The target is a rhodanese domain-containing protein from Cyanophyceae: MISDLVAEVHDLKFRLEWGQPAFTIIDVRDRHTYNYNRITGAMQMPLDELVKRAKSALHPERQIYIYGDSDTQAGYAVQLLRAAGFMNATVLRGGIKAWKIVGGATEGVAA

The starting nanobody, numbered sequentially along its chain: QVQLVESGGGLVQPGRSLRLSCAASGYTFDIWTHAWYRQAPGKQRELVASIFGDDNINYADSVKGRFTISRDNGKNTVYLQMNSLKPEDTAVYYCNVGMEMYWGQGTQVTVSS

Predicted complex (target, then binder):
């Protein structure tokens, strides 16, 4: 269902607060940007290693929320993961910027 | 509901031009890869052109320099400008989104004397 390919930060925050089934948050930004400030619990996987790392770490049916420097970057990452068999990969619209606006928890040097 | 509706196909003489349009709805338009594919009778469907973001555009060698893919994010529409058409370009042309996730119904392009 294509409507499930983009998720809103409010929906993810709701899932975290109510203990929804397990999912993975992937940050595809560079390591420096990730270390400075990231969504709590996000795993860093750079785009050029994304498919390899996801295959080694995650089951193909895992629900995955992806954010990057932009929704375009996250959309590209979702397309790569879906082509590799991760059919529940989803863009987190607005990324960390939108997440902070709704009061979502972050980690890193700047948190 | 994802919908992709192609238009602009038809019968034209060699050397002429056509512009195909793909009107898209039901998804966030600007973050996905869009493409045109074509399939001639008895042949496999082949990529003609793809566009992703502002500057990631690819063309099949057979159409490079003659065809131009573009998009209008305000109208949720993808275009294929086809210049200097040849009989070998005769095919059904399909609009595609998301690296083969969804397809339009196709529009016939016939290039013949």
């Amino acid at each position: 269902m294509i409507s499930d390919l983009v998720a809103e930060v409010h929906d993810l925050k709701f899932r975290l607060e109510w203990g929804q089934p397990a999912f993975t948050i992937i940050d595809v930004r560079d390591r420096h940007t990730y270390n400075y400030n990231r969504i709590t619990g996000a795993m860093q996987m750079p785009l050029d290693e994304l498919v390899k790392r996801a295959k080694s770490a995650l089951h193909p049916e895992r629900q995955i929320y992806i954010y990057g420097d932009s929704d375009t970057q996250a959309g590209y990452a979702v397309q790569l993961l879906r082509a590799a068999g991760f059919m529940n990969a989803t863009v987190l619209r607005g990324g960390i910027k939108a997440w902070k606006i709704v009061g979502g928890a972050t980690e890193g040097v700047a948190a | 509901q994802v919908q992709l509706v192609e238009s602009g196909g038809g019968l034209v003489q060699p050397g002429r031009s056509l512009r195909l349009s793909c009107a898209a709805s039901g998804y966030t338009f600007d973050i996905w890869t869009h493409a045109w594919y074509r399939q001639a009778p008895g042949k496999q469907r082949e990529l003609v052109a793809s566009i992703f973001g502002d500057d990631n555009i690819n063309y099949a060698d057979s159409v490079k320099g003659r065809f131009t893919i573009s998009r209008d994010n305000g109208k949720n529409t993808v275009y294929l400008q086809m210049n200097s058409l040849k009989p070998e370009d005769t095919a059904v042309y399909y609009c595609n989104v998301g690296m083969e996730m969804y397809w339009g119904q196709g529009t016939q392009v016939t290039v013949s004397s």

All structures and binding effects described here are predicted by computer rather than measured in a laboratory.

Q: What does W32→Y, in the binder's CDR1, do to the starting design?

A: It is predicted to bind far worse. W32 lies against the target's L5, G75, V78 and Q79, a largely nonpolar patch, while the tyrosine variant has no reliable binding pose. A smaller ring tipped with a hydroxyl probably covers this patch less well. The starting design remains the template, the best design so far and the basis for the next step.

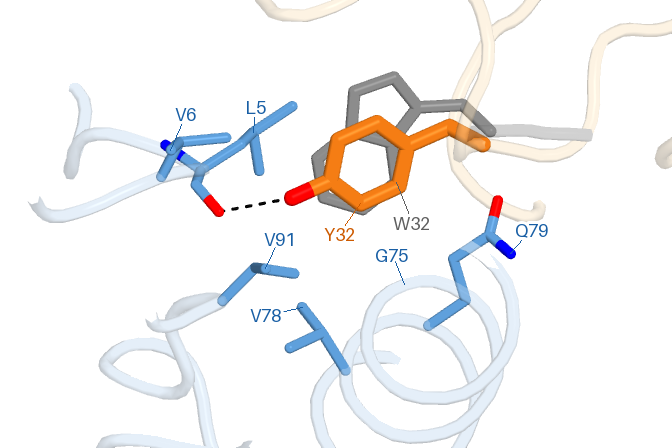
W32→Y, with the old side chain in gray, the new one in orange, and target residues including L5, G75, V78 and Q79 in blue. Here and below, any dashes link polar atoms that lie close in one sampled model; some don't hold up in repeat predictions, and the text doesn't count them.

Q: How does T28→I + G53→W, spanning CDR1 and CDR2, compare with the template?

A: The pair underperforms badly in silico, and no convincing complex emerges. The binder's T28 hydrogen-bonds to the target's R93, which an isoleucine side chain cannot do. Binder G53 has no consistent target contact, and tryptophan adds considerable bulk there. Either edit could be responsible, and neither is kept.

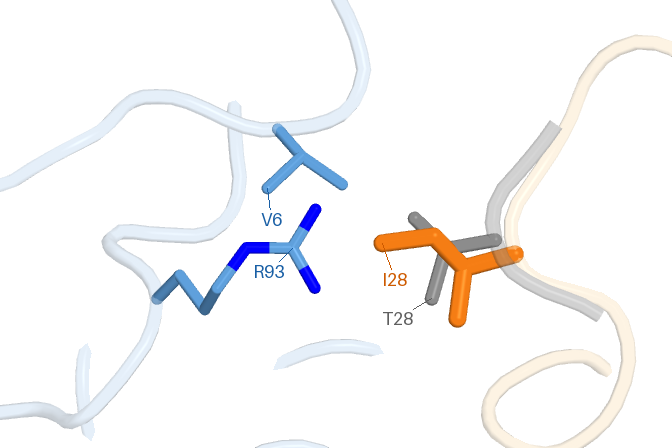
T28→I beside the target's V6 and R93.

Q: What about T28→E on its own?

A: This edit is expected to help. The hydrogen bond to the target's R93 becomes a salt bridge. Glutamate's negatively charged carboxylate suits arginine's positive guanidinium group, and a better polar pairing plausibly explains the gain. The E28 design becomes the template.

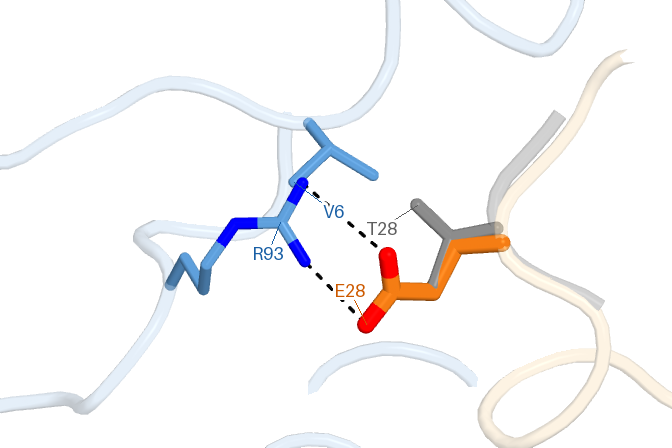
T28→E with the target's V6 and R93.

Q: Moving to CDR3, what follows from M99→T?

A: It is predicted to destabilize the complex severely. The binder's M99 rests on the target's Y76 and Q79, but with threonine the binder cannot be placed with confidence. A short, branched, polar side chain probably cannot reach the surface that flexible methionine covers. The template keeps M99.

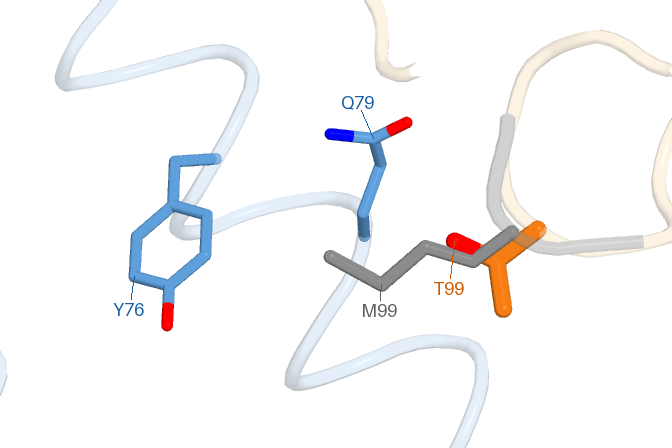
M99→T near the target's Y76 and Q79.

Q: Is G53→E, in CDR2, expected to help or hurt?

A: It is expected to hurt a great deal. In the template, G53 only grazes the target's T72, and the glutamate variant has no dependable pose. Glycine may matter here because it leaves room, or because it allows a loop shape that other residues resist. The edit is dropped.

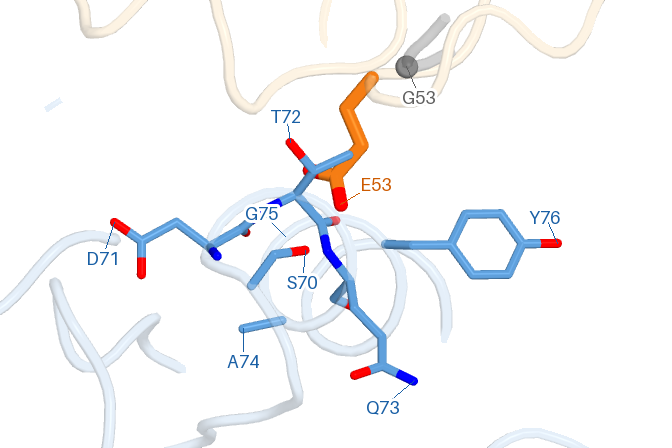
G53→E laid onto the template's pose, beside target residues S70 through Y76.

Q: How does the design respond to T33→S in CDR1?

A: It is predicted to bind about as well as the template. Like threonine, serine hydrogen-bonds to the target's Q79 through both backbone and side chain, and a backbone hydrogen bond also appears between binder D30 and target T72. Threonine's methyl group seems dispensable when the hydroxyl remains. With no clear gain, T33 stays.

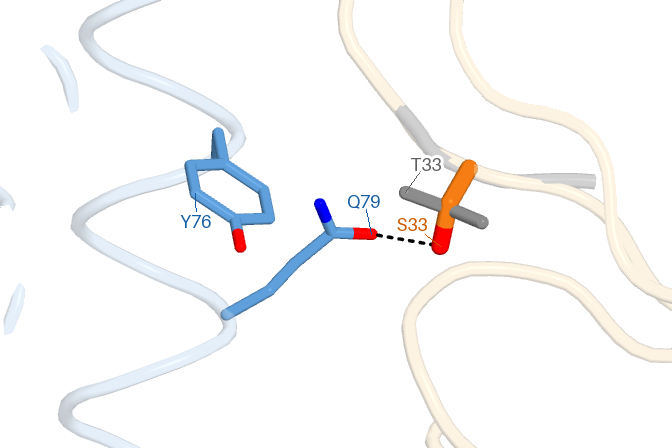
T33→S with the target's Y76 and Q79.

Q: What happens with E28→D + G53→R?

A: Predicted binding is far worse. The template's E28 forms a salt bridge with the target's R93 and its G53 brushes target T72, but the variant's pose is too uncertain to show what replaces them. Aspartate retains the negative charge, so the earlier G53→E result casts suspicion on arginine, although this step does not separate the edits. Both are discarded.

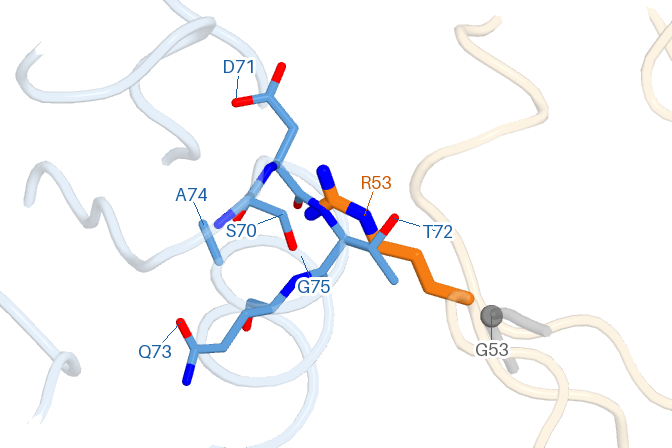
G53→R overlaid on the template's pose, near target residues S70 through G75.

Q: At the end of CDR3, what is the effect of Y102→M?

A: The variant outperforms the template in silico. Y102 lies against the target's M1 and I2 and hydrogen-bonds to their backbone. Methionine gives this up for a light touch on I2, while the binder's framework residue V2 gains contact with target M1. These contacts do not readily explain the gain, though a flexible side chain may accommodate the target's N-terminus more easily. M102 joins E28 in the template.

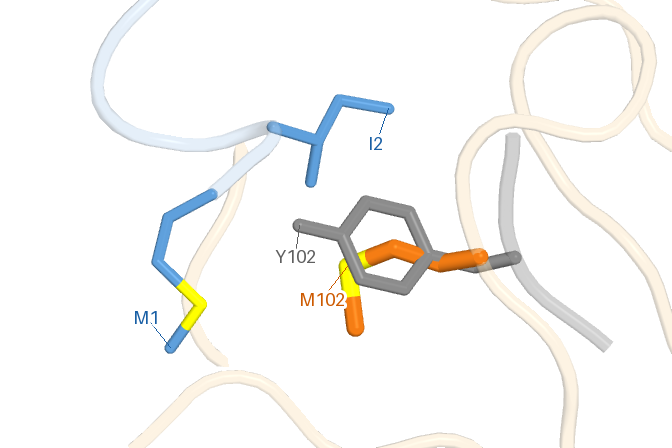
Y102→M beside the target's M1 and I2.

Q: How does E28→D + F52→H, in CDR1 and CDR2, fare?

A: Together the edits are predicted to stabilize the complex greatly. D28 keeps the salt bridge to the target's R93 without E28's close approach to the like-charged target D71. H52 lies against target T72 and Y76, as phenylalanine does, and its polar ring adds a hydrogen bond to the T72 backbone.

Elsewhere, binder D30 gains a backbone hydrogen bond to target T72, binder W32 reaches target V91, and binder I31 loses its contact with T72. Less repulsion and added hydrogen bonding may both contribute, but neither edit can take the credit alone. Both enter the template, which now carries D28, H52 and M102.

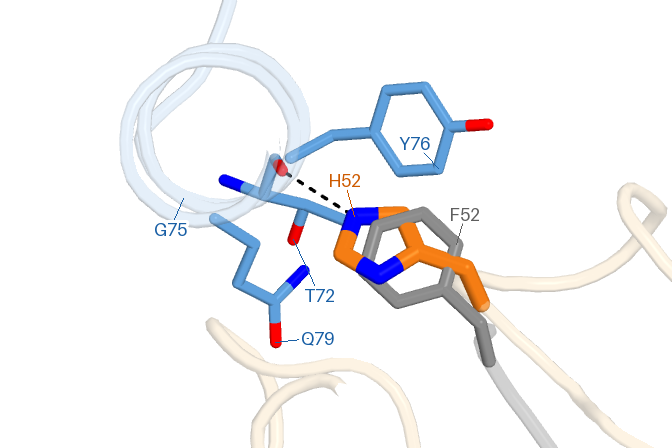
F52→H among the target's T72, G75, Y76 and Q79.

Q: What comes of T33→V + G53→Y?

A: This combination underperforms by a wide margin in silico. Valine keeps the backbone hydrogen bond to the target's Q79 but, lacking a hydroxyl, replaces the side-chain bond with simple packing. Y53 spreads over target L47, T72, Q73 and Y76, and binder G98 gains a backbone hydrogen bond to Q79. Meanwhile, binder H52 loses both its hydrogen bond and its packing with T72. The added contacts apparently do not repay the lost ones, and the template stands.

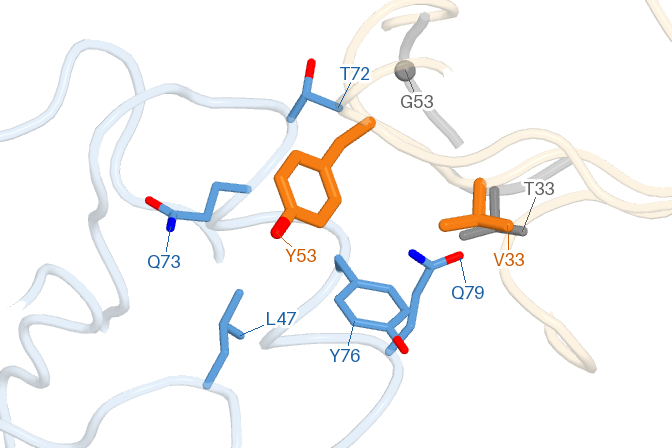
T33→V + G53→Y with the target's L47, T72, Q73, Y76 and Q79.

Q: Back in CDR1, what does D28→Q do?

A: Predicted binding is essentially unchanged. The salt bridge with the target's R93 becomes a hydrogen bond, while binder Y27 picks up target S3 and binder I31 regains target T72. Those contacts may offset the lost charge, so a salt bridge appears not to be essential here. The template retains D28.

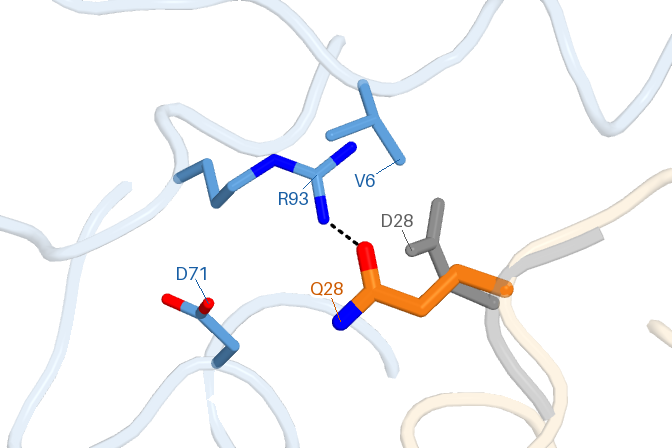
D28→Q near the target's V6, D71 and R93.

Q: How about W32→T + M99→T, across CDR1 and CDR3?

A: These edits are expected to hurt severely, and they leave no trustworthy pose. The template's W32 touches the target's I2, L5, G75, V78, Q79 and V91, while its M99 covers target Y76, Q79 and L80. Threonine is probably too small for either role, in line with the earlier single edits at these positions. Neither is carried forward.

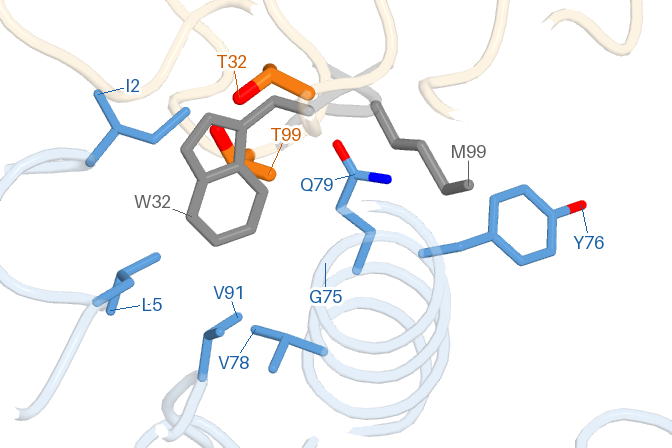
W32→T + M99→T laid onto the template's pose, with target residues including L5, Y76, V78 and Q79.

Q: Where does D28→T + H52→N leave the design?

A: It is predicted to bind much worse. T28 trades the salt bridge for a hydrogen bond to the target's R93, and N52 keeps none of histidine's contacts with target T72 and Y76. The binder also loses D30's backbone bond to T72 and W32's contact with target V91, although its Y27 reaches target S3 and its D54 hydrogen-bonds to T72. The missing ring at 52 is a plausible cause, but the edit at 28 may share the blame. The template is unchanged.

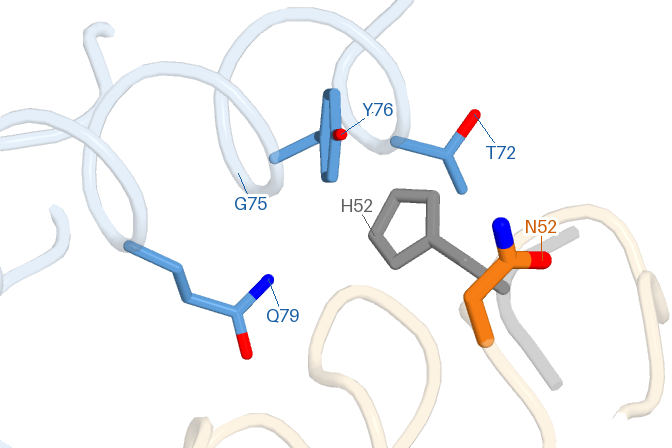
H52→N beside the target's T72, G75, Y76 and Q79.

Q: What is the effect of I31→Y + G98→L, in CDR1 and CDR3?

A: A large destabilization of the complex is predicted. Binder I31 rests on the target's D71, and binder G98 skims target I2 and Q79. Both replacements are larger and may crowd the interface, but the variant has no reliable pose in which to check this. Both are set aside.

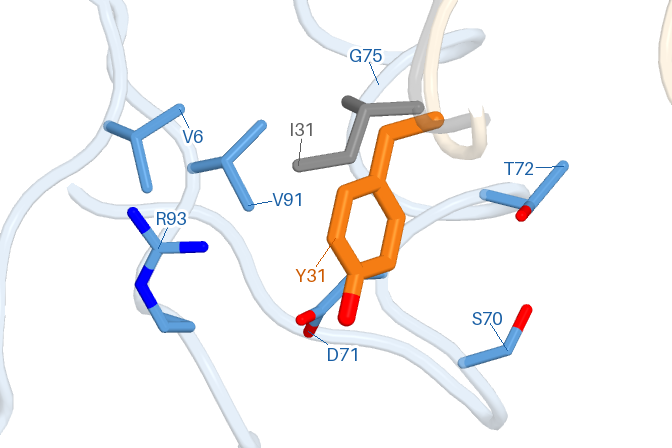
I31→Y overlaid on the template's pose, with target residues including D71, T72, V91 and R93.

Q: And G98→S by itself?

A: It too underperforms heavily in silico, with no well-defined binding position. Glycine's faint contacts with the target's I2 and Q79 hardly account for so large a loss. Since even serine is poorly tolerated, the position may lack room for a side chain or depend on glycine's backbone freedom. G98 stays.

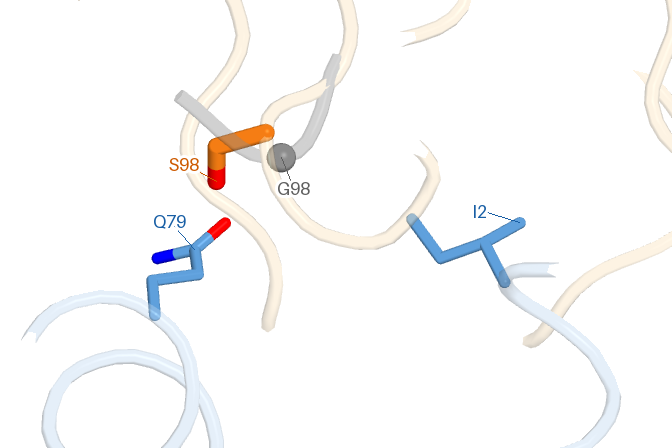
G98→S laid onto the template's pose, beside the target's I2 and Q79.

Q: How does W32→Y behave in the current template?

A: Once again it is expected to hurt greatly. Tryptophan spans the target's I2, L5, G75, V78, Q79 and V91, whereas tyrosine yields no credible pose. The same result in two backgrounds suggests that this patch needs the broad indole ring, and that being aromatic is not enough. W32 is retained.

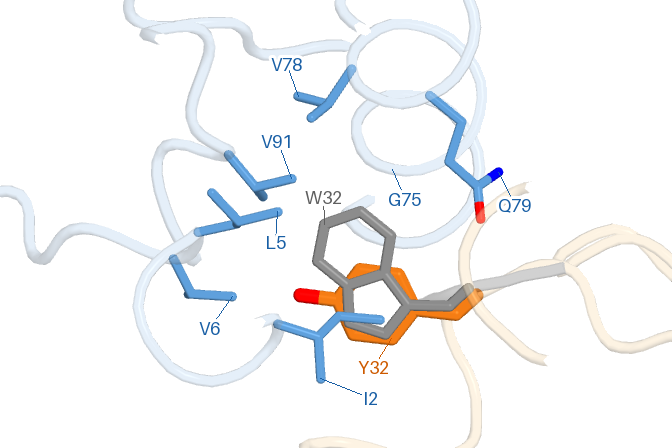
W32→Y overlaid on the template's pose, with target residues including I2, L5, V78, Q79 and V91.

Q: What does G98→D do in CDR3?

A: The variant is predicted to bind far worse, and its placement on the target is uncertain. Where glycine just meets the target's I2 and Q79, aspartate adds both bulk and charge. Neutral serine also fares badly, so limited space or loop strain is a more general explanation than charge. The edit is not adopted.

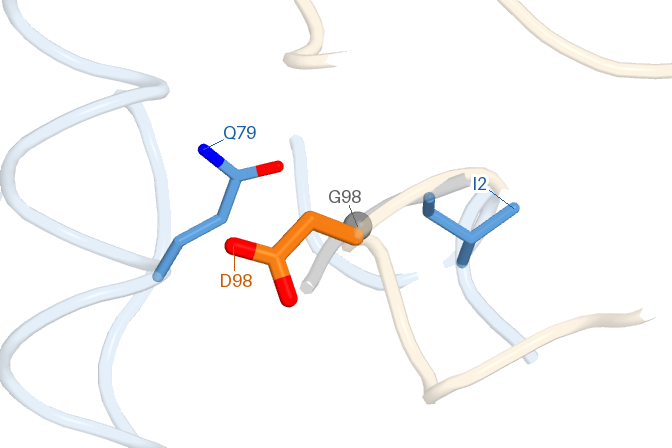
G98→D laid onto the template's pose, near the target's I2 and Q79.

Q: How does Y27→F + T33→G, both in CDR1, compare with the template?

A: It underperforms substantially in silico. F27 preserves tyrosine's contact with the target's I2. G33 keeps the backbone hydrogen bond to target Q79 but loses the side-chain bond, and packing disappears between binder H52 and target T72 and between binder M99 and target Y76. The missing hydroxyl and a looser loop are likely contributors, though neither edit is tested alone. Both are dropped.

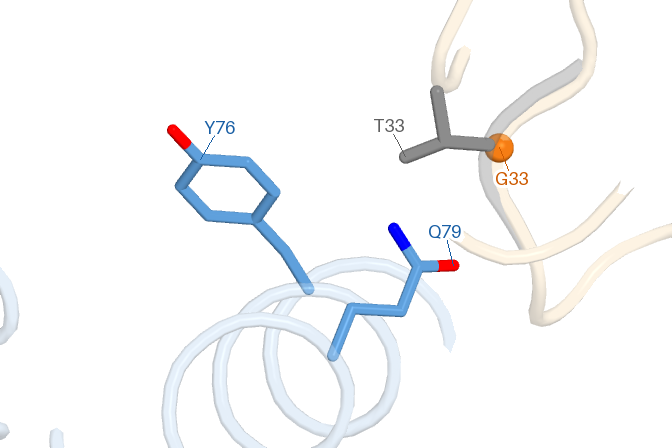
T33→G with the target's Y76 and Q79.

The best design overall carries T28→D + F52→H + Y102→M and is predicted to bind far better than the start, with a confidently modelled interface: QVQLVESGGGLVQPGRSLRLSCAASGYDFDIWTHAWYRQAPGKQRELVASIHGDDNINYADSVKGRFTISRDNGKNTVYLQMNSLKPEDTAVYYCNVGMEMMWGQGTQVTVSS

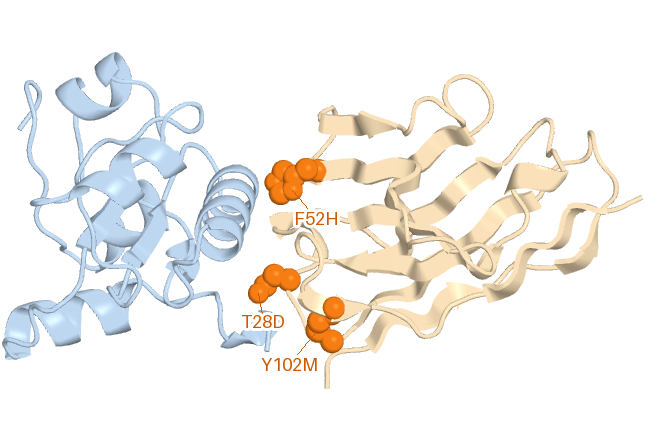
The whole final complex, with the target in pale blue, the binder in pale orange, and side chains that differ from the start as orange spheres.

The predictions favor a binder built around a nonpolar core. Tryptophan at 32 covers the target's I2, L5, G75, V78, Q79 and V91, and methionine at 99 lies along target Y76, Q79 and L80. The binder's M101, never edited, extends this surface to target R82. Near the target's N-terminus, where binder V2, Y27 and V97 meet I2, methionine is preferred to tyrosine at 102.

Around that core, they favor well-placed polar groups. Binder position 33 wants a small hydroxyl side chain, threonine or serine, to bond with the target's Q79. Position 28 wants a partner for target R93 that does not bring negative charge close to target D71, and aspartate and glutamine perform about equally. Histidine at 52, which improves the prediction in combination with D28, offers both a ring against target T72 and Y76 and a hydrogen bond to the T72 backbone.

The predictions argue against shrinking the binder's W32 or M99 and, on the evidence of paired edits, against removing the hydroxyl at 33 or the ring at 52. They also favor keeping glycine at 53 and 98: these residues make little contact with the target, yet every variant tried that replaces either one is predicted to bind far worse.